User: The target is formylmethanofuran dehydrogenase from unclassified Candidatus Bathyarchaeota.

Target sequence: MIVHGDVGNEAGCYMRGGTIKIHGDAGEFAGIHMQGGEILIMGNSHGRPGASMVKGKIAICGHVSSVLPTFTIEDLREKVKICGERIEGQFYLFEGDHAEGGSGRLYISRDRNPQLRSYERYL

Starting minibinder: EKFYEVLLDGRKRIAIQFRKNGFIIYNPEDYSDYEMYDLVYIDDDNIYIVKDGVEKKARILRRR

Structure prediction before any mutation:
């Protein structure tokens, strides 16, 4: 599924598989209750991506307003493979949502998110 | 990862251990209210943490 513009809140809600590529911005709660699949947001996202996610992969190439405290920093990667694409650049990798026992992968651009640099001390 | 229900600064909070040396401790009633700490030591009763040179003790109420 390809969206050429922006989407609202809760993009990919309860998603179980497949791919969603968003060329624009997304609202709050992208990937909420996600059980699997891949969501690529080329633009910015409002806060709390991946809330209640169990599995799957989310990548945000722009700025994100907030990251839930139930996600933990796991790594800093030099690229992300998502939605059949290879995206170069530094991405923080977070795992969550730990409130659900989840092991979802949340990738967030390092360069677009200087407010997340406090996480780097734990890498 | 490990979850703890703790008492910190007189308030009930949730503590999530990540990596061997870090904790996120947050208010479950307001997810914007959280802090990241370095782990100093943990025993059966308490989590000993530090941030910016300030040491704190979070009393373990429940281990999940």
């Amino acid at each position: 599924m390809i969206v050429h513009g922006d989407v609202g809140n809760e993009a990919g809600c309860y998603m179980r598989g497949g791919t969603i590529k968003i060329h624009g911005d997304a609202g709050e709660f992208a990937g909420i209750h996600m059980q699997g699949g891949e969501i690529l947001i080329m633009g910015n996202s409002h806060g709390r991506p991946g809330a209640s996610m169990v599995k799957g992969k989310i990548a945000i190439c722009g700025h994100v307003s907030s990251v839930l405290p139930t996600f933990t920093i796991e790594d800093l990667r030099e690229k992300v493979k998502i939605c059949g694409e290879r995206i170069e650049g530094q991405f923080y990798l977070f795992e969550g949502d730990h409130a659900e026992g989840g092991s979802g992968r949340l990738y967030i651009s390092r360069d677009r998110n200087p407010q997340l640099r406090s996480y780097e001390r734990y890498l | 990862e490990k979850f703890y229900e703790v008492l910190l600064d007189g308030r009930k909070r949730i503590a999530i251990q990540f990596r061997k040396n870090g904790f996120i401790i947050y208010n479950p009633e307001d997810y914007s209210d959280y802090e990241m700490y370095d782990l100093v030591y943990i025993d059966d009763d308490n989590i000993y943490i530090v941030k910016d040179g300030v040491e704190k003790k979070a009393r373990i109420l429940r281990r999940r």

All structures and binding outcomes here are computational predictions, not assay results.

What happens in the first trial, with Y26L, Y31D and D38Y in the binder?

Advisor: Predicted affinity decreases. Originally, Y26 and Y31 rest on target P69 and T70, with Y31 also reaching L68, while D38 forms a salt bridge with target R121 and a hydrogen bond to Y122. The variant has no reliable placement, and no single substitution can be blamed.

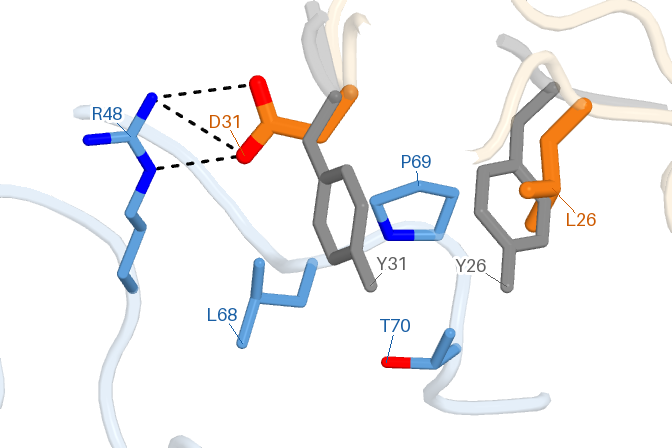
Y31D and Y26L near target R48, L68, P69 and T70, with old side chains gray, new ones orange and target residues blue. Throughout, dashed lines are the polar contacts of just the one model drawn; some don't hold up in repeat predictions, and the text doesn't count them.

User: What about D38Y alone?

Advisor: It is predicted to weaken binding. The bound arrangement is uncertain, but tyrosine lacks the charge that pairs this fourth-strand position with target R121, a likely cost. The starting design stays.

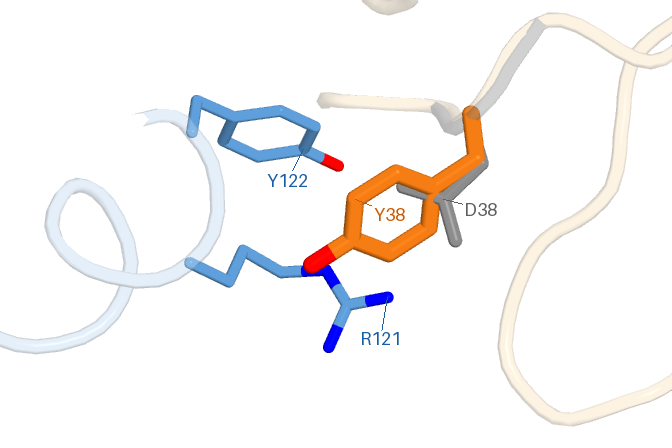
D38Y overlaid on the earlier pose, beside target R121 and Y122.

User: And E1P, at the binder's N-terminus?

Advisor: Predicted affinity is far higher. E1 has no steady partner, whereas P1 lies against target H98, and binder R19 gains a hydrogen bond to the backbone of target Y122. A rigid ring may settle here more readily than a flexible, charged chain. E1P is carried forward.

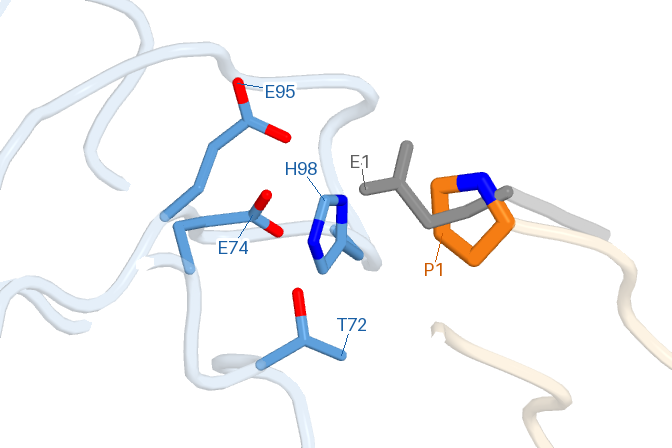
E1P with target T72, E74, E95 and H98.

User: On that background, how do K20Y, I24V and Y31I fare?

Advisor: The modelled interface deteriorates. In the binder's loops, Y20 loses lysine's hydrogen bond to the backbone of target L123, and I31 misses target T70. V24 still meets target P69. Binder R19 and Y37 lose hydrogen bonds to target Y122, and together these losses apparently outweigh new contacts with target E74 and Y119.

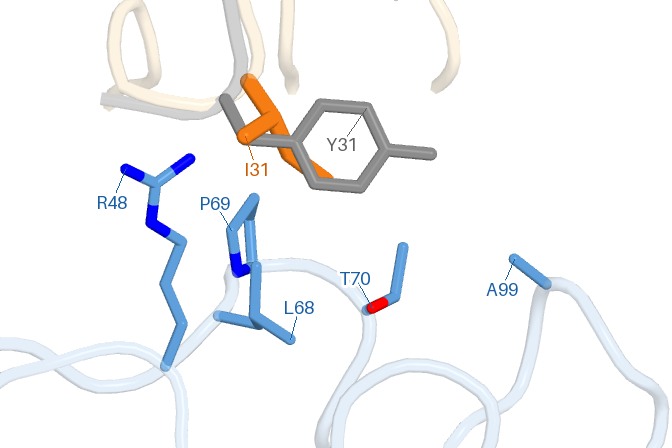
Y31I among target R48, L68, P69, T70 and A99.

User: What does I16Q do in the second strand?

Advisor: Predicted affinity decreases sharply. I16 sits against target T70, and with glutamine the binder cannot be placed confidently. A polar amide probably suits this nonpolar contact poorly.

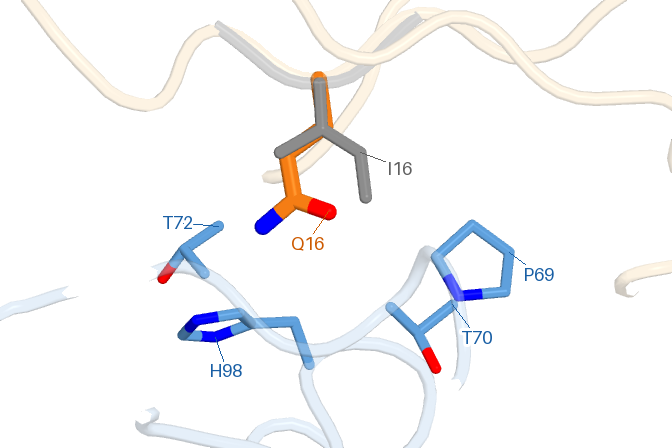
I16Q superimposed on the earlier pose, with target P69, T70, T72 and H98.

User: How about F18Y, Y31L and Y34M?

Advisor: The predicted effect is strongly negative. Beforehand, F18 touches target T72 and Y122, Y31 covers target L68 through T70, and Y34 meets target P69. With all these aromatic contacts altered and no dependable pose, the cause is unresolved.

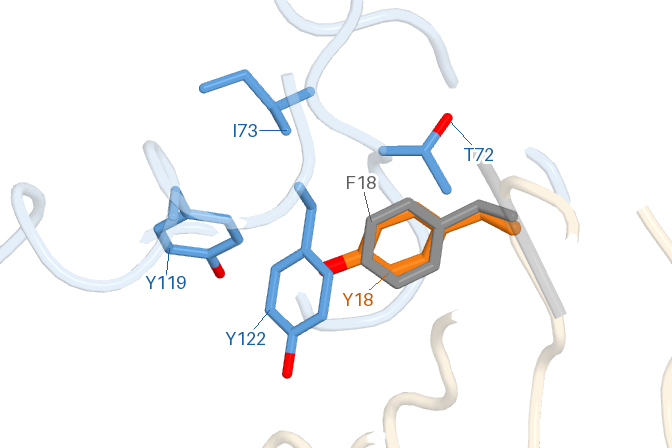
F18Y beside target T72, I73, Y119 and Y122.

User: And Y31G by itself?

Advisor: Predicted affinity is much lower, and the binding geometry becomes uncertain. Glycine removes the ring covering target L68, P69 and T70 and may also loosen the binder's loop, suggesting that Y31 is an anchor.

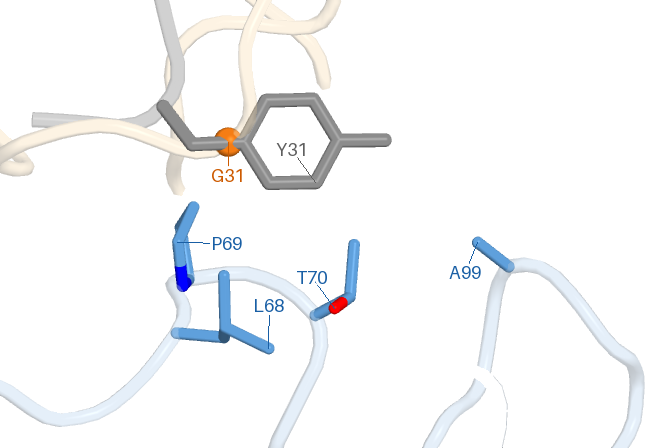
Y31G laid over the earlier pose, near target L68, P69, T70 and A99.

User: What comes of R19V, Y34K and M36W?

Advisor: They are predicted to weaken binding greatly. R19 normally contacts target E74 and Y122, Y34 meets target P69, and M36 nestles against the target helix at S118, Y119 and Y122. Tryptophan might crowd that helix, but no trustworthy pose shows this, and the effects cannot be separated.

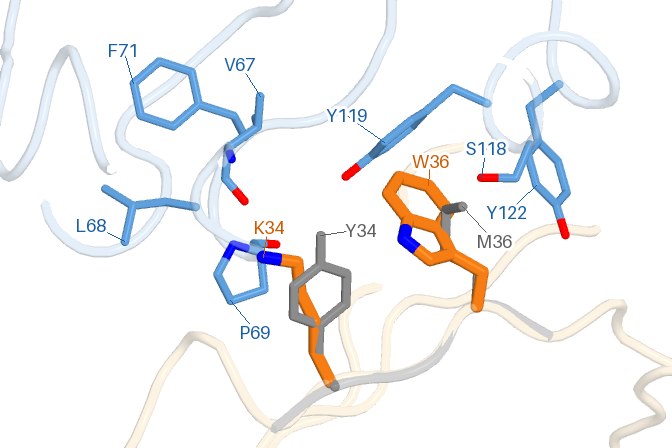
Y34K and M36W on the earlier pose, with target residues including P69, S118, Y119 and Y122.

User: What about Y34V in the fourth strand?

Advisor: Predicted affinity is lower. Valine still touches target P69, but binder K20 loses its packing against target Y122, and binder Y31 loses target T70. The larger tyrosine may help position the wider interface.

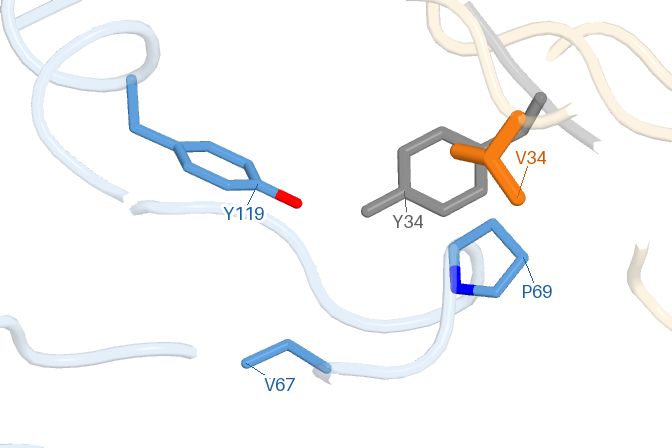
Y34V with target V67, P69 and Y119.

User: How does F18Q do in the second strand?

Advisor: The modelled interface improves. Glutamine keeps phenylalanine's contact with target Y122 but not T72. Target Y122 gains a hydrogen bond with the backbone of binder F23 and loses one with binder D38, so a slimmer neighbor may let it settle differently. F18Q joins E1P in the best design so far.

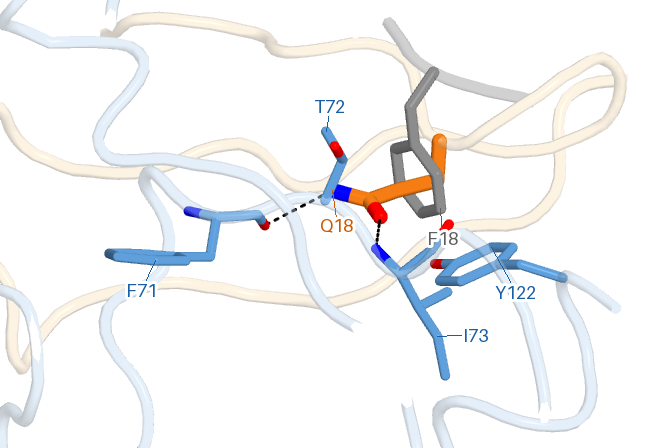
F18Q near target F71, T72, I73 and Y122.

User: And a trial of Q18D, R19D and Y31G?

Advisor: Predicted affinity decreases steeply, leaving no credible pose. The substitutions affect Q18, which rests on target Y122, and R19, which grazes target E74 and nearby residues. The new acids might repel E74, though losing the Y31 ring is already very costly alone.

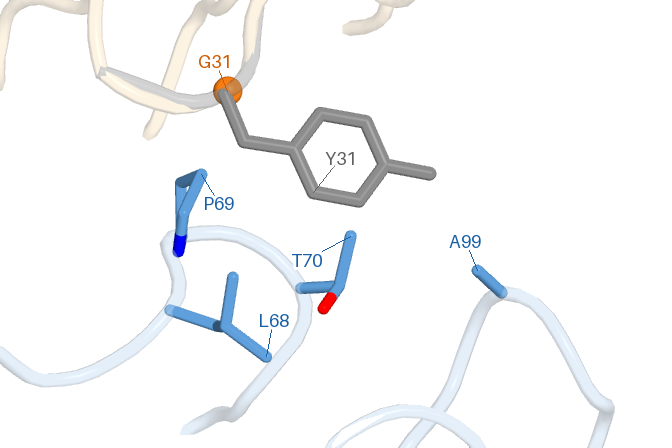
Y31G overlaid on the earlier pose, beside target L68, P69, T70 and A99.

User: What does F23Y do in the third strand?

Advisor: Predicted affinity is essentially unchanged. Both residues bond to target Y122 through their backbone, which probably makes the added hydroxyl unimportant. F23 stays.

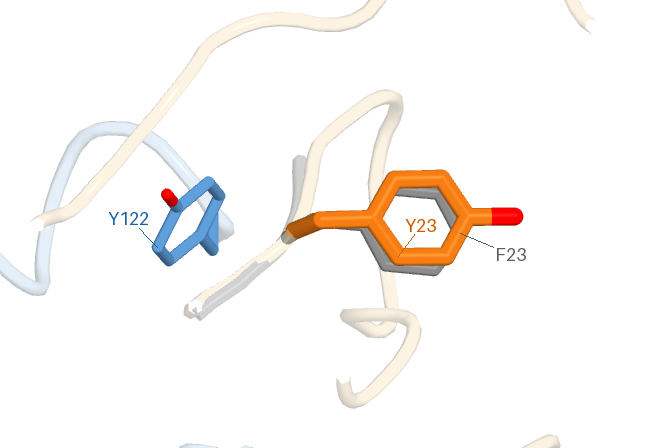
F23Y next to target Y122.

User: What about F3I, R19H and F23W together?

Advisor: The predicted effect is positive. H19 lies against target E74 and hydrogen bonds to it, where arginine only brushes the surface. I3, in the first strand, has less contact with target H98 than F3, and W23 retains the backbone bond to target Y122. Histidine is a plausible contributor, but no variant isolates it. All three enter the best design so far.

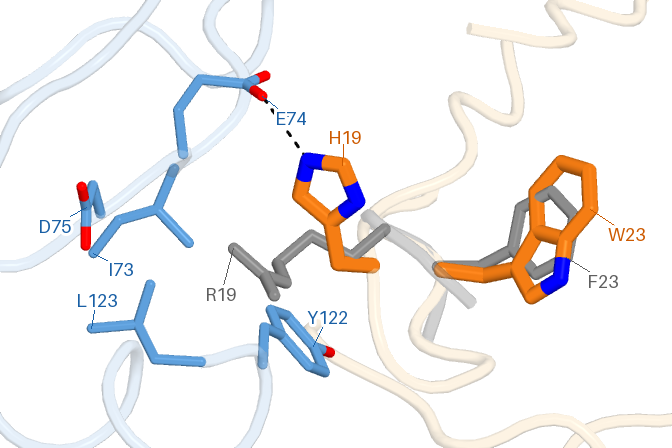
R19H and F23W with target I73, E74, D75, Y122 and L123.

User: How do Q18N, Y26W and M36H compare with that?

Advisor: The modelled interface deteriorates severely. In the best design so far, Q18 touches target T72 and Y122 and bonds to the I73 backbone, Y26 covers target P69 and T70, and M36 meets the target helix. Shorter reach, extra bulk or added polarity, respectively, could be responsible, but the variant's placement is unreliable.

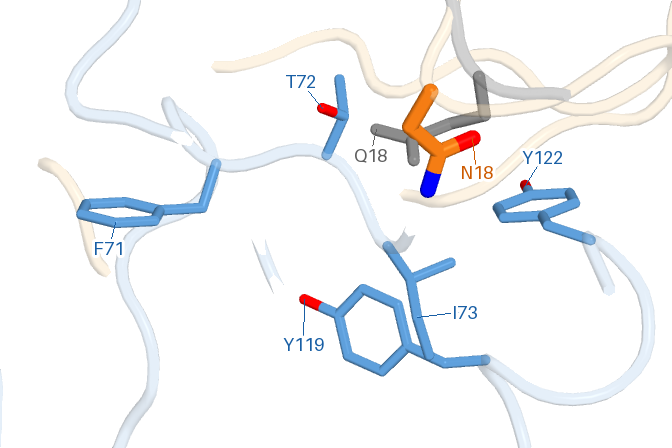
Q18N on the earlier pose, among target F71, T72, I73, Y119 and Y122.

User: And Y31F, M36G and Y37I?

Advisor: Predicted affinity is far lower, with no convincing bound arrangement. Glycine removes the side chain lying against target S118, Y119 and Y122. Losing the Y31 hydroxyl or disturbing Y37's backbone bond to target Y122 could also matter.

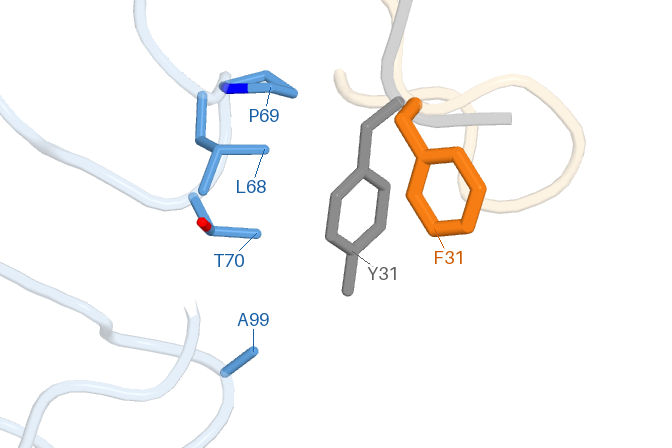
Y31F superimposed on the earlier pose, with target L68, P69, T70 and A99.

User: What happens with Y34S?

Advisor: The predicted effect is negative. Serine still contacts target P69, and binder Q18 gains a hydrogen bond to the backbone of target F71, but binder W23 and I24 lose their hold on target Y122. As with valine, a smaller residue seems to shift contacts elsewhere.

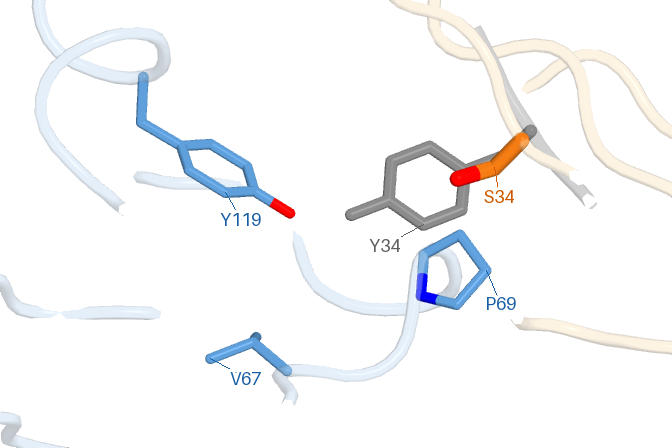
Y34S beside target V67, P69 and Y119.

User: What about I24V alone, in the third strand?

Advisor: It is predicted to weaken binding. Isoleucine spans target P69, Y119 and Y122, whereas valine only skims P69 and Y122. One carbon fewer probably leaves this nonpolar space underfilled.

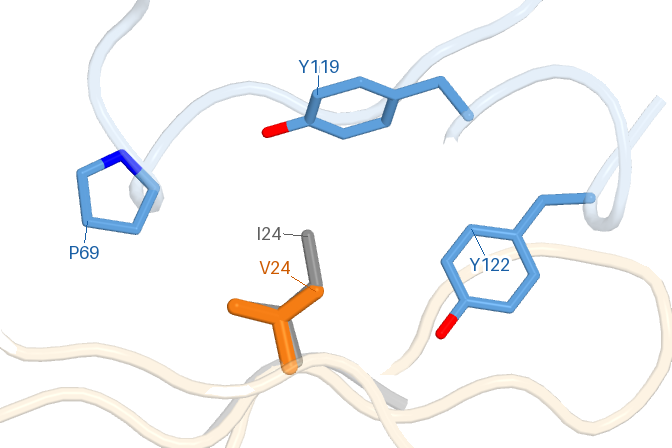
I24V with target P69, Y119 and Y122.

User: Which design comes out best, and what does this target want?

Advisor: The best carries E1P, F3I, F18Q, R19H and F23W, with a confidently modelled interface and far higher predicted affinity than the start.

Its sequence: PKIYEVLLDGRKRIAIQQHKNGWIIYNPEDYSDYEMYDLVYIDDDNIYIVKDGVEKKARILRRR

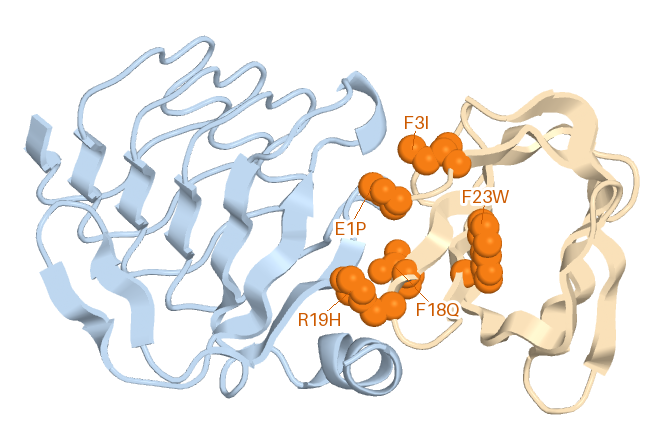
The final complex, with the target pale blue, the binder pale orange and side chains that differ from the start as orange spheres.

The predictions favor broad coverage of the target's L68 to T70 loop by binder tyrosines 26, 31 and 34, with nonpolar I24 and M36 against target Y119 and Y122. Support for Y26 and M36 comes only from contacts and combined substitutions. Near target T72 and H98, the preference is for proline at binder position 1 and a hydrophobic residue at 16.

Around this core, they favor matched polar partners: binder Q18 at the target's I73 backbone, an acid at 38 facing target R121, and possibly H19 beside target E74. Binder positions 23 and 37 engage target Y122 through their backbones, and 23 tolerates different aromatic rings. The substitutions to avoid, by these predictions, are those that shrink positions 24, 31 or 34, make 16 polar, or replace the acid at 38 with a bulky neutral ring.